# An antibody Fv against a Burkholderiales tetratricopeptide repeat protein

The surface covered by this antibody Fv spanned several helices and connecting loops of a tetratricopeptide repeat protein from Burkholderiales, mixing aromatic side chains with charged ones. All structures and binding outcomes here were computed predictions, and none was measured in an experiment.

Target sequence: MPTHWPAAQAGDHAGALRDAEALTRAHPTRSAGDWFNLGFLLEAAGRLADAEPAFRRALELDPKLDRAWYGLGLTLIRLHRFDDAVVALRRNTELQPMSPYGWYQLARVHMDRHEPDETLRIIRHLKGFEPKVAAQLERETGLQA

Starting Fv: VH: EVQLVESGGGLVQPGGSLRLSCAASGFTLSDYWMSWVRQAPGKGLEWVSVIGSDGSTYYADSVKGRFTISRHNSKNTLYLQMNSLRAEDTAVYYCARRYQGDDVWGQGTTVTVSS VL: DIVMTQSPSFLSASVGDRVTITCRASQGVYEFLAWYQQKPGKAPKLLIYAADILESGVPSRFSGSGSGTEFTLTISSLQPEDFATYYCQQSADYSSYTFGQGTKLEIK

A model of the two together, with the target as the first chain:
């Protein structure tokens, strides 16, 4: 099972979050990476409603920043906005079609949406180039492609 | 068998140019992100450049404006055009396929920039 | 750029020892972290991708853990062929795929 780091220990990252907030406030158009980092830290702190606009700001500056599409997708999953999560994760898979990261999360979101046929399609797709990830999805979902 | 073979390295003077080639076999190069990674003598790995499957290109700050990554899809070959070479560009240059990390590497080609 | 910092930079150990190498990212990289082994005069070899997934053909004594900003490579019982230099690399920023500075693992 892929490990998602639960929200970071608050003391370890509180300074980083303050610095990221100050940086993006002072230099709001400097870097998509700055907004991505803020979104990442906000999501880790459980401030999901604040994380989403930070990731979207990163994507306004750089629509090809695939880690920001991925982070947005994870944030939307935690917000239980599964339709929107599918959109973000599809963008990630379009940017990196041979990477299993976005495909794995997309398959999981389709299960959250009660769409096992979509998950099966993704599992069959992954069998062609990432059979270990496909097998993991079969175990986790109980589906057999 | 999946394989990458670099060529085109050599001795060049500062300010000179060199074009590296990386021939791919066993897979379609344009389906993957492809990268150049270099290693100066006795030093660690340094990422140099990447070309995405969509043709997008990215460069390390140290080579921006001097190096150009490209590919020729019908030849299944990746290139690195290196202009305005400096002594600090001296390294073994590897091409690598980006699939789950850099999963396939060539054996490298040596570039020496020296007066 | 996302700076990757490995610790330790050098490590001396005996065959049979358990070894842990850490990698810290300056920004979040999620699970987009790979580990490589490199022996002198050879190209690097991918060991682990997605932070904790072993590449095909890599011995099970190698394992990875972590997510976000802190990652660990563990070798559970060192073998003679494991003495090498190890690198982490993030791929969360496809415009800058930076490596850690490396950890040289030497025989004691």

Residues were numbered sequentially along each chain, without an antibody numbering scheme. Each variant was built on the best design so far, called the parent.

## The light-chain loops and the heavy-chain edge

Engineered into the starting design, light-chain Tyr30 to Lys, Tyr49 to Glu and Leu54 to Trp loosened predicted binding. In CDR-L1, Tyr30 had rested on a largely hydrophobic patch of target Phe36, Phe40, Tyr70, Gly71 and Leu74. Lysine kept only Phe40 and formed a salt bridge with target Glu43. Framework position 49 lost its hydrogen bond to target Glu130, while Trp54 in CDR-L2 met target Lys132. The Fv sat differently, and the new contacts apparently did not repay the losses.

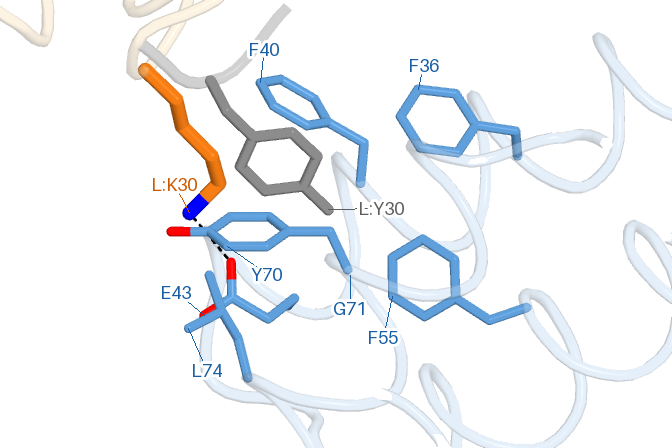
Light-chain Tyr30 to Lys, with the old side chain gray, the new one orange, and target residues including Phe36, Phe40, Glu43 and Tyr70 blue. Dashes in these pictures mark polar contacts in a single prediction; the text counts only contacts that most of the models share.

With heavy-chain Asp31 to Asn, Trp33 to Tyr and Asp54 to Gly in place, the binder was predicted to underperform the parent badly. Neither CDR-H1 residue, 31 or 33, had held a steady contact, but Asp54 in CDR-H2 had paired with target Lys64. Glycine cannot make that salt bridge, which may have mattered, although the variant could not be placed reliably on the target.

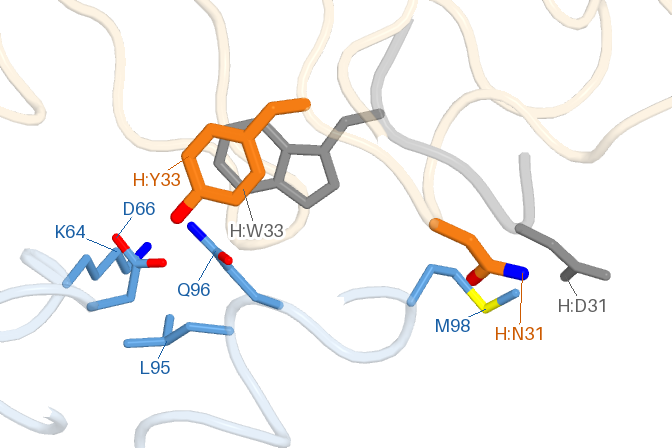
Heavy-chain Trp33 to Tyr and Asp31 to Asn, with target Lys64, Leu95, Gln96 and Met98.

The light-chain Ser56 to Glu variant was classed as affinity-neutral in the prediction. This CDR-L2 serine had only grazed target Lys132, and glutamate made no lasting contact despite its complementary charge. Elsewhere, light-chain Glu31 lost its hydrogen bond to target Tyr70. The parent was kept.

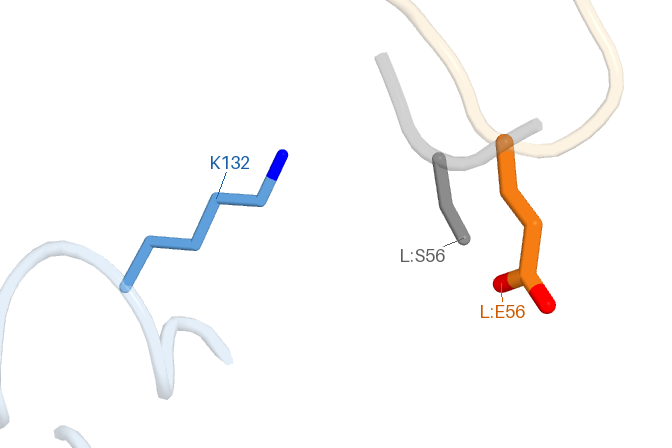
Light-chain Ser56 to Glu, with target Lys132.

We would call light-chain Glu31 to Arg, Asp93 to Asn and Tyr94 to Val a predicted loser for binding. Glu31 in CDR-L1 had hydrogen-bonded to target His4 and Tyr70. In CDR-L3, Asp93 had formed a salt bridge with target Arg67, and Tyr94 had leaned on target Asp66. No dependable pose emerged, but removing two acids that had polar partners plausibly contributed.

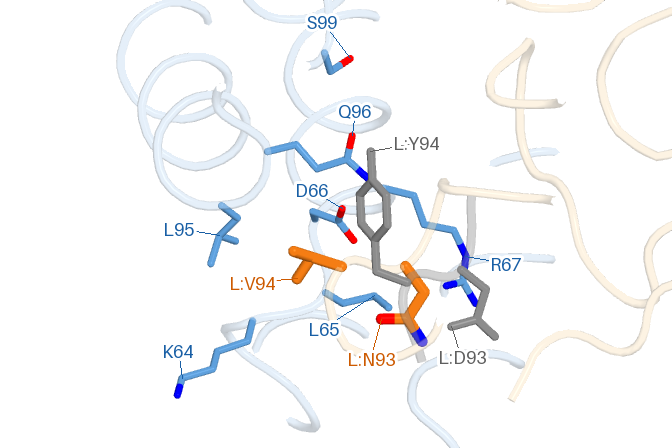
Light-chain Tyr94 to Val and Asp93 to Asn, with target Lys64, Asp66 and Arg67.

## Around target Tyr70 and Tyr101

Assessed with heavy-chain Tyr99 to Arg and light-chain Tyr30 to Leu, the binder fell far below the parent in predicted binding. Tyr99 in CDR-H3 had lain against target Met98, Phe129 and Glu130, so rings were removed from two separate contact areas. Neither flexible arginine nor smaller leucine offers a broad aromatic face, a possible cause that the uncertain pose could not confirm.

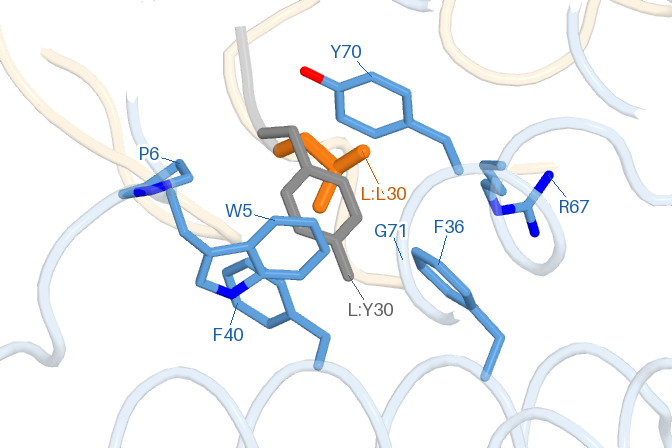
Light-chain Tyr30 to Leu, with target Phe36, Phe40 and Tyr70.

In silico, the affinity of the light-chain Tyr30 to Asn and Tyr94 to Gly variant declined sharply. Its position on the target was unresolved. Short, polar asparagine would probably have covered little of the hydrophobic patch, and glycine left no side chain to meet target Asp66.

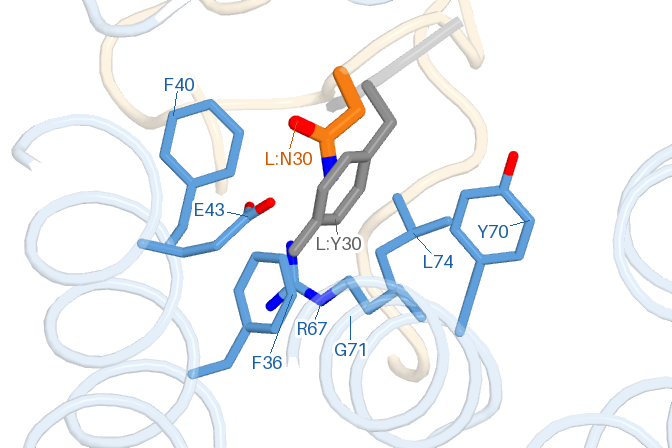
Light-chain Tyr30 to Asn, laid onto the parent's pose, with target Phe36, Phe40, Tyr70 and Leu74.

Introduced into the parent, light-chain Phe32 to Met greatly tightened predicted binding. At this CDR-L1 position, both side chains lay against target Tyr70 and Tyr101, so the contacts alone did not explain the gain. Flexible methionine may have fitted the two tyrosines better than a rigid ring did. This variant became the parent.

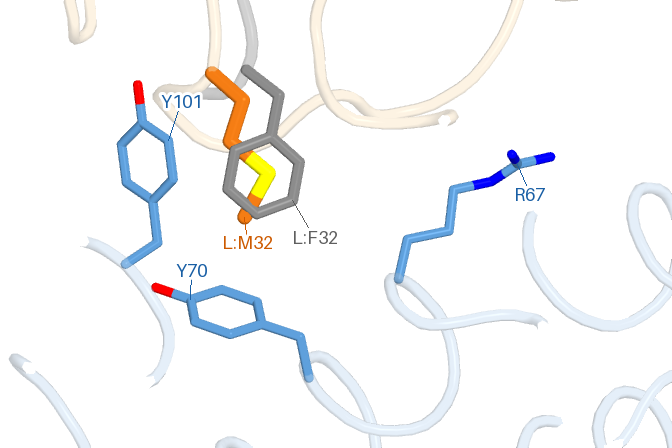
Light-chain Phe32 to Met, with target Arg67, Tyr70 and Tyr101.

With light-chain Tyr30 to Lys, Glu31 to Leu and Ser91 to Asn in place, the modelled binder appeared far weaker than the parent. Glu31 had bonded through its backbone to target Tyr101, which Ser91 in CDR-L3 had only brushed. The new contacts could not be established, but putting a charge in place of the ring on the hydrophobic patch was again a likely liability.

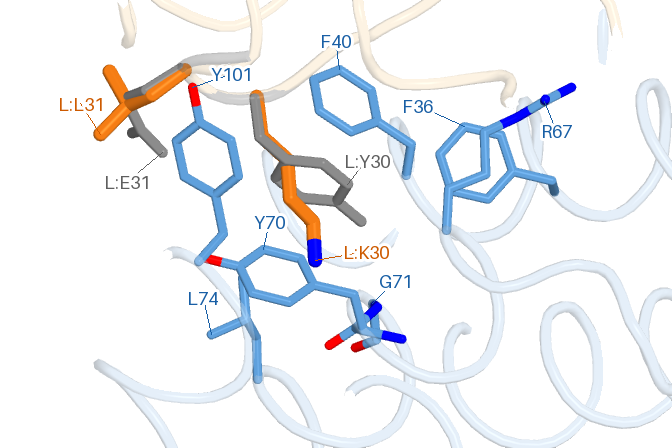
Light-chain Tyr30 to Lys and Glu31 to Leu, laid onto the parent's pose, with target Phe36, Phe40, Tyr70 and Tyr101.

Heavy-chain Trp33 to Tyr with light-chain Met32 to Phe and Tyr94 to Phe was classed as strongly affinity-reducing in the prediction. Heavy-chain position 33 exchanged packing against target Gln96 for a glancing contact with Leu95. Light-chain Phe94 still met target Lys64 and Asp66 but, lacking a hydroxyl, lost the hydrogen bond to the Lys64 backbone. Light-chain Phe32 kept the same tyrosine partners, yet undoing the earlier replacement probably explained part of the decline.

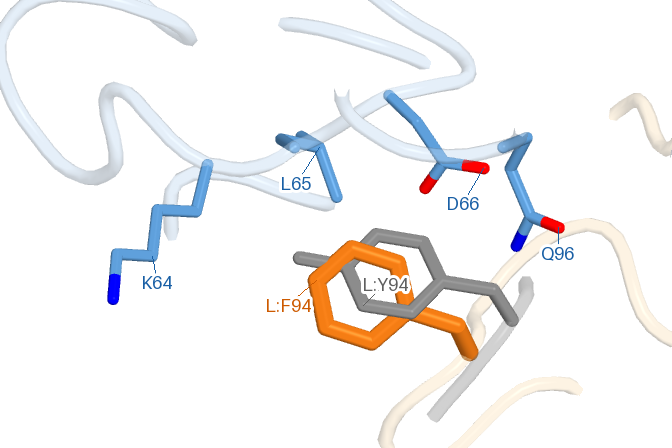
Light-chain Tyr94 to Phe, with target Lys64, Asp66 and Gln96.

## CDR-L1 and the neighboring CDR3 loops

We would call heavy-chain Ser53 to Asn with light-chain Gly28 to Leu and Ser56 to Ala a predicted loser by a wide margin. All three had made only faint contacts: Ser53 in CDR-H2 with target Pro97, Gly28 in CDR-L1 with target Phe36, Asn37 and Phe40, and Ser56 with target Lys132. These did not explain the loss, and no reliable pose was found. Leucine may have crowded the target helix or strained a loop shape that suited glycine.

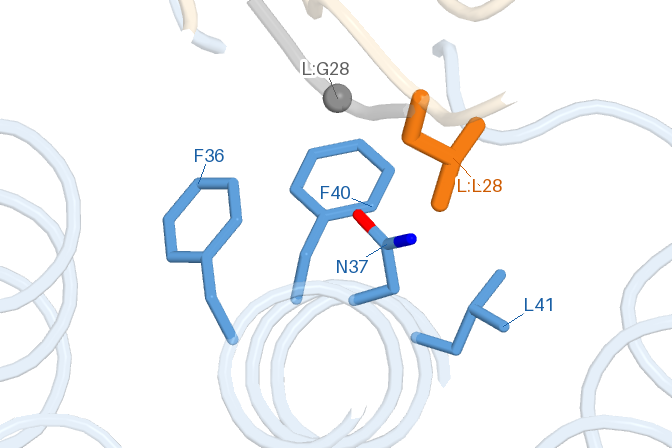
Light-chain Gly28 to Leu, with target Phe36, Asn37, Phe40 and Leu41.

Assessed with heavy-chain Gln100 to Gly and light-chain Tyr94 to Ser, the binder outperformed the parent in predicted binding. In CDR-H3, Gln100 had rested against target Glu130, whereas glycine hydrogen-bonded to it through the backbone. Light-chain Ser94 gave up tyrosine's contacts with target Lys64, but hydrogen-bonded to Asp66 and touched Gln96. Smaller residues may have let polar groups approach these acids, though neither replacement was tested alone. Both were carried forward.

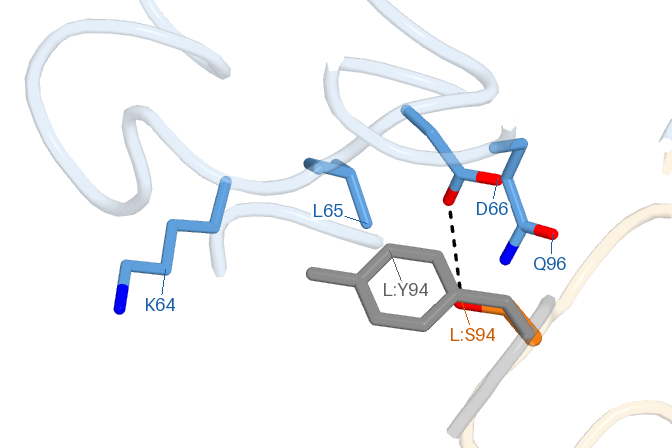
Light-chain Tyr94 to Ser, with target Lys64, Asp66 and Gln96.

In silico, heavy-chain Asp102 to Pro with light-chain Tyr30 to Trp and Ser91 to Asp improved affinity over the parent. Trp30 kept target Phe36, Phe40, Tyr70 and Leu74 and added Arg67 and Gly71, suggesting that its larger ring covered the patch more fully. Pro102 in CDR-H3, like the aspartate before it, had no steady contact, and Asp91 only skimmed target Gln96 and Tyr101.

The pose shifted, bringing heavy-chain Trp33 onto target His125 and Phe129, and heavy-chain Trp47 onto target Met98. Heavy-chain Tyr99 left target Phe129, while heavy-chain Gly100 and light-chain Tyr49 lost their bonds to target Glu130. The gain could not be assigned to one replacement, and all three passed into the parent.

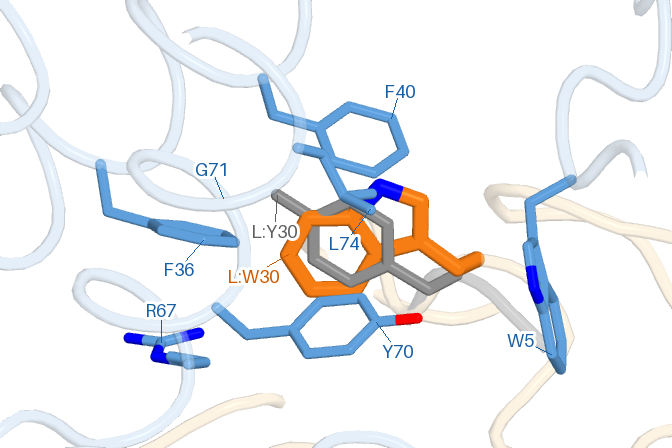
Light-chain Tyr30 to Trp, with target Phe36, Phe40, Arg67, Tyr70, Gly71 and Leu74.

## CDR-H2 and the light-chain face

Engineered into the parent, heavy-chain Tyr58 to Lys with light-chain Trp30 to Asn and Ala50 to Phe greatly loosened predicted binding. Asn30 retained only target Tyr70, and Lys58 in CDR-H2 lost tyrosine's contact with target Pro97. In CDR-L2, Phe50 still touched target Tyr101 but lacked alanine's backbone hydrogen bond to it. The Fv moved, losing the contacts that the heavy-chain tryptophans had just gained and forming some others. Uncovering the hydrophobic patch was probably a major cost.

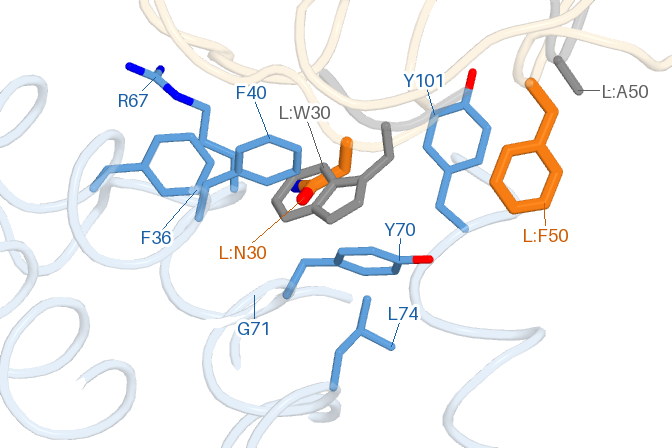
Light-chain Trp30 to Asn and Ala50 to Phe, with target Phe36, Phe40, Tyr70 and Tyr101.

With heavy-chain Ser53 to Tyr and Tyr58 to Met and light-chain Tyr49 to Val in place, the design was predicted to outbind the parent. Tyr53 reached target Phe129, where serine had made no steady contact. Met58 only grazed target Leu95, Gln96 and Pro97, and Val49 lost a faint contact with target Lys132. Heavy-chain Tyr99 regained target Phe129 and light-chain Tyr97 met target Met98. Added aromatic packing may have outweighed the losses elsewhere, including the hydrogen bond from light-chain Ser56 to target Lys132. This variant became the parent.

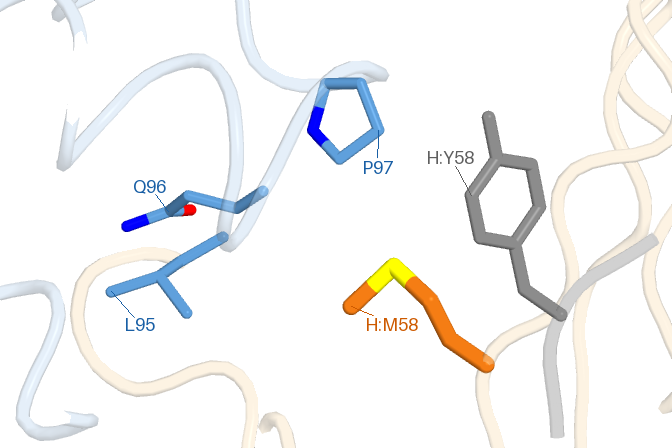
Heavy-chain Tyr58 to Met, with the old binder laid onto the new pose beside target Leu95, Gln96 and Pro97.

The light-chain Gly28 to Phe and Val29 to Ile variant was classed as affinity-reducing in the prediction. Phe28 spread over target Phe36, Asn37, Phe40 and Leu41, while Ile29 lost valine's slight contact with Phe40. Heavy-chain Tyr53 gained contacts with target His125 and Gly128. However, light-chain Gln27 lost its hold on target Gly33 and Phe36, and light-chain Ala50 no longer packed against target Tyr101. The added bulk may have displaced more useful interactions, and the parent was retained.

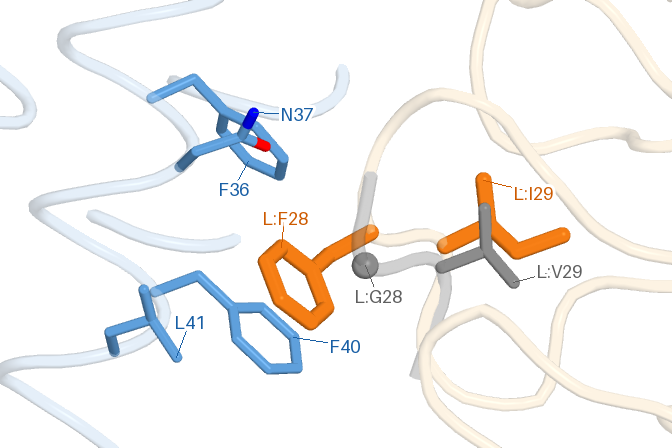
Light-chain Gly28 to Phe and Val29 to Ile, with target Phe36, Asn37, Phe40 and Leu41.

## The whole interface

The best design carried heavy-chain Tyr53, Met58, Gly100 and Pro102, and light-chain Trp30, Met32, Val49, Asp91 and Ser94. Its predicted binding was far better than that of the starting Fv, and its interface was modelled with confidence.

Final Fv: VH: EVQLVESGGGLVQPGGSLRLSCAASGFTLSDYWMSWVRQAPGKGLEWVSVIGYDGSTMYADSVKGRFTISRHNSKNTLYLQMNSLRAEDTAVYYCARRYGGPDVWGQGTTVTVSS VL: DIVMTQSPSFLSASVGDRVTITCRASQGVWEMLAWYQQKPGKAPKLLIVAADILESGVPSRFSGSGSGTEFTLTISSLQPEDFATYYCQQDADSSSYTFGQGTKLEIK

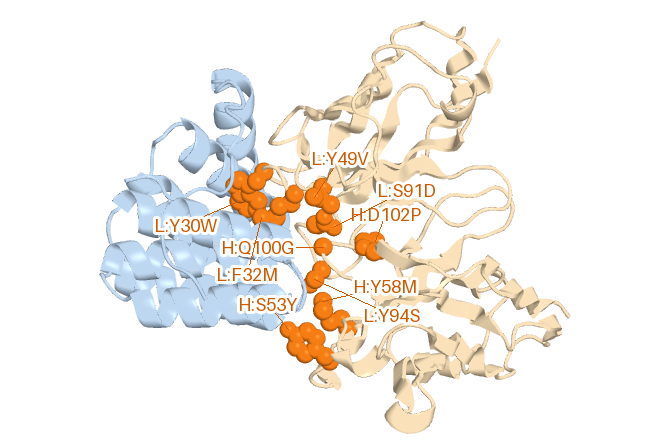
The final complex, with the target pale blue, the binder pale orange, and side chains that differ from the start as orange spheres.

The predictions favored a large aromatic at light-chain position 30, against target Phe36, Phe40 and Tyr70. They also favored methionine at light-chain 32, against target Tyr70 and Tyr101, the only gain traced to a single replacement. In CDR-L3, the favored design paired Asp93 with target Arg67 and the small hydrogen-bonding Ser94 with target Asp66. Heavy-chain aromatics at 33, 53 and 99 gathered around target Phe129, with heavy-chain Gly100 bonding to its backbone.

The changes to avoid, judged only from combined replacements, were nonaromatic residues at light-chain 30, bulk at light-chain 28, loss of the acids at light-chain 31 and 93, and replacement of heavy-chain Trp33 or Tyr99.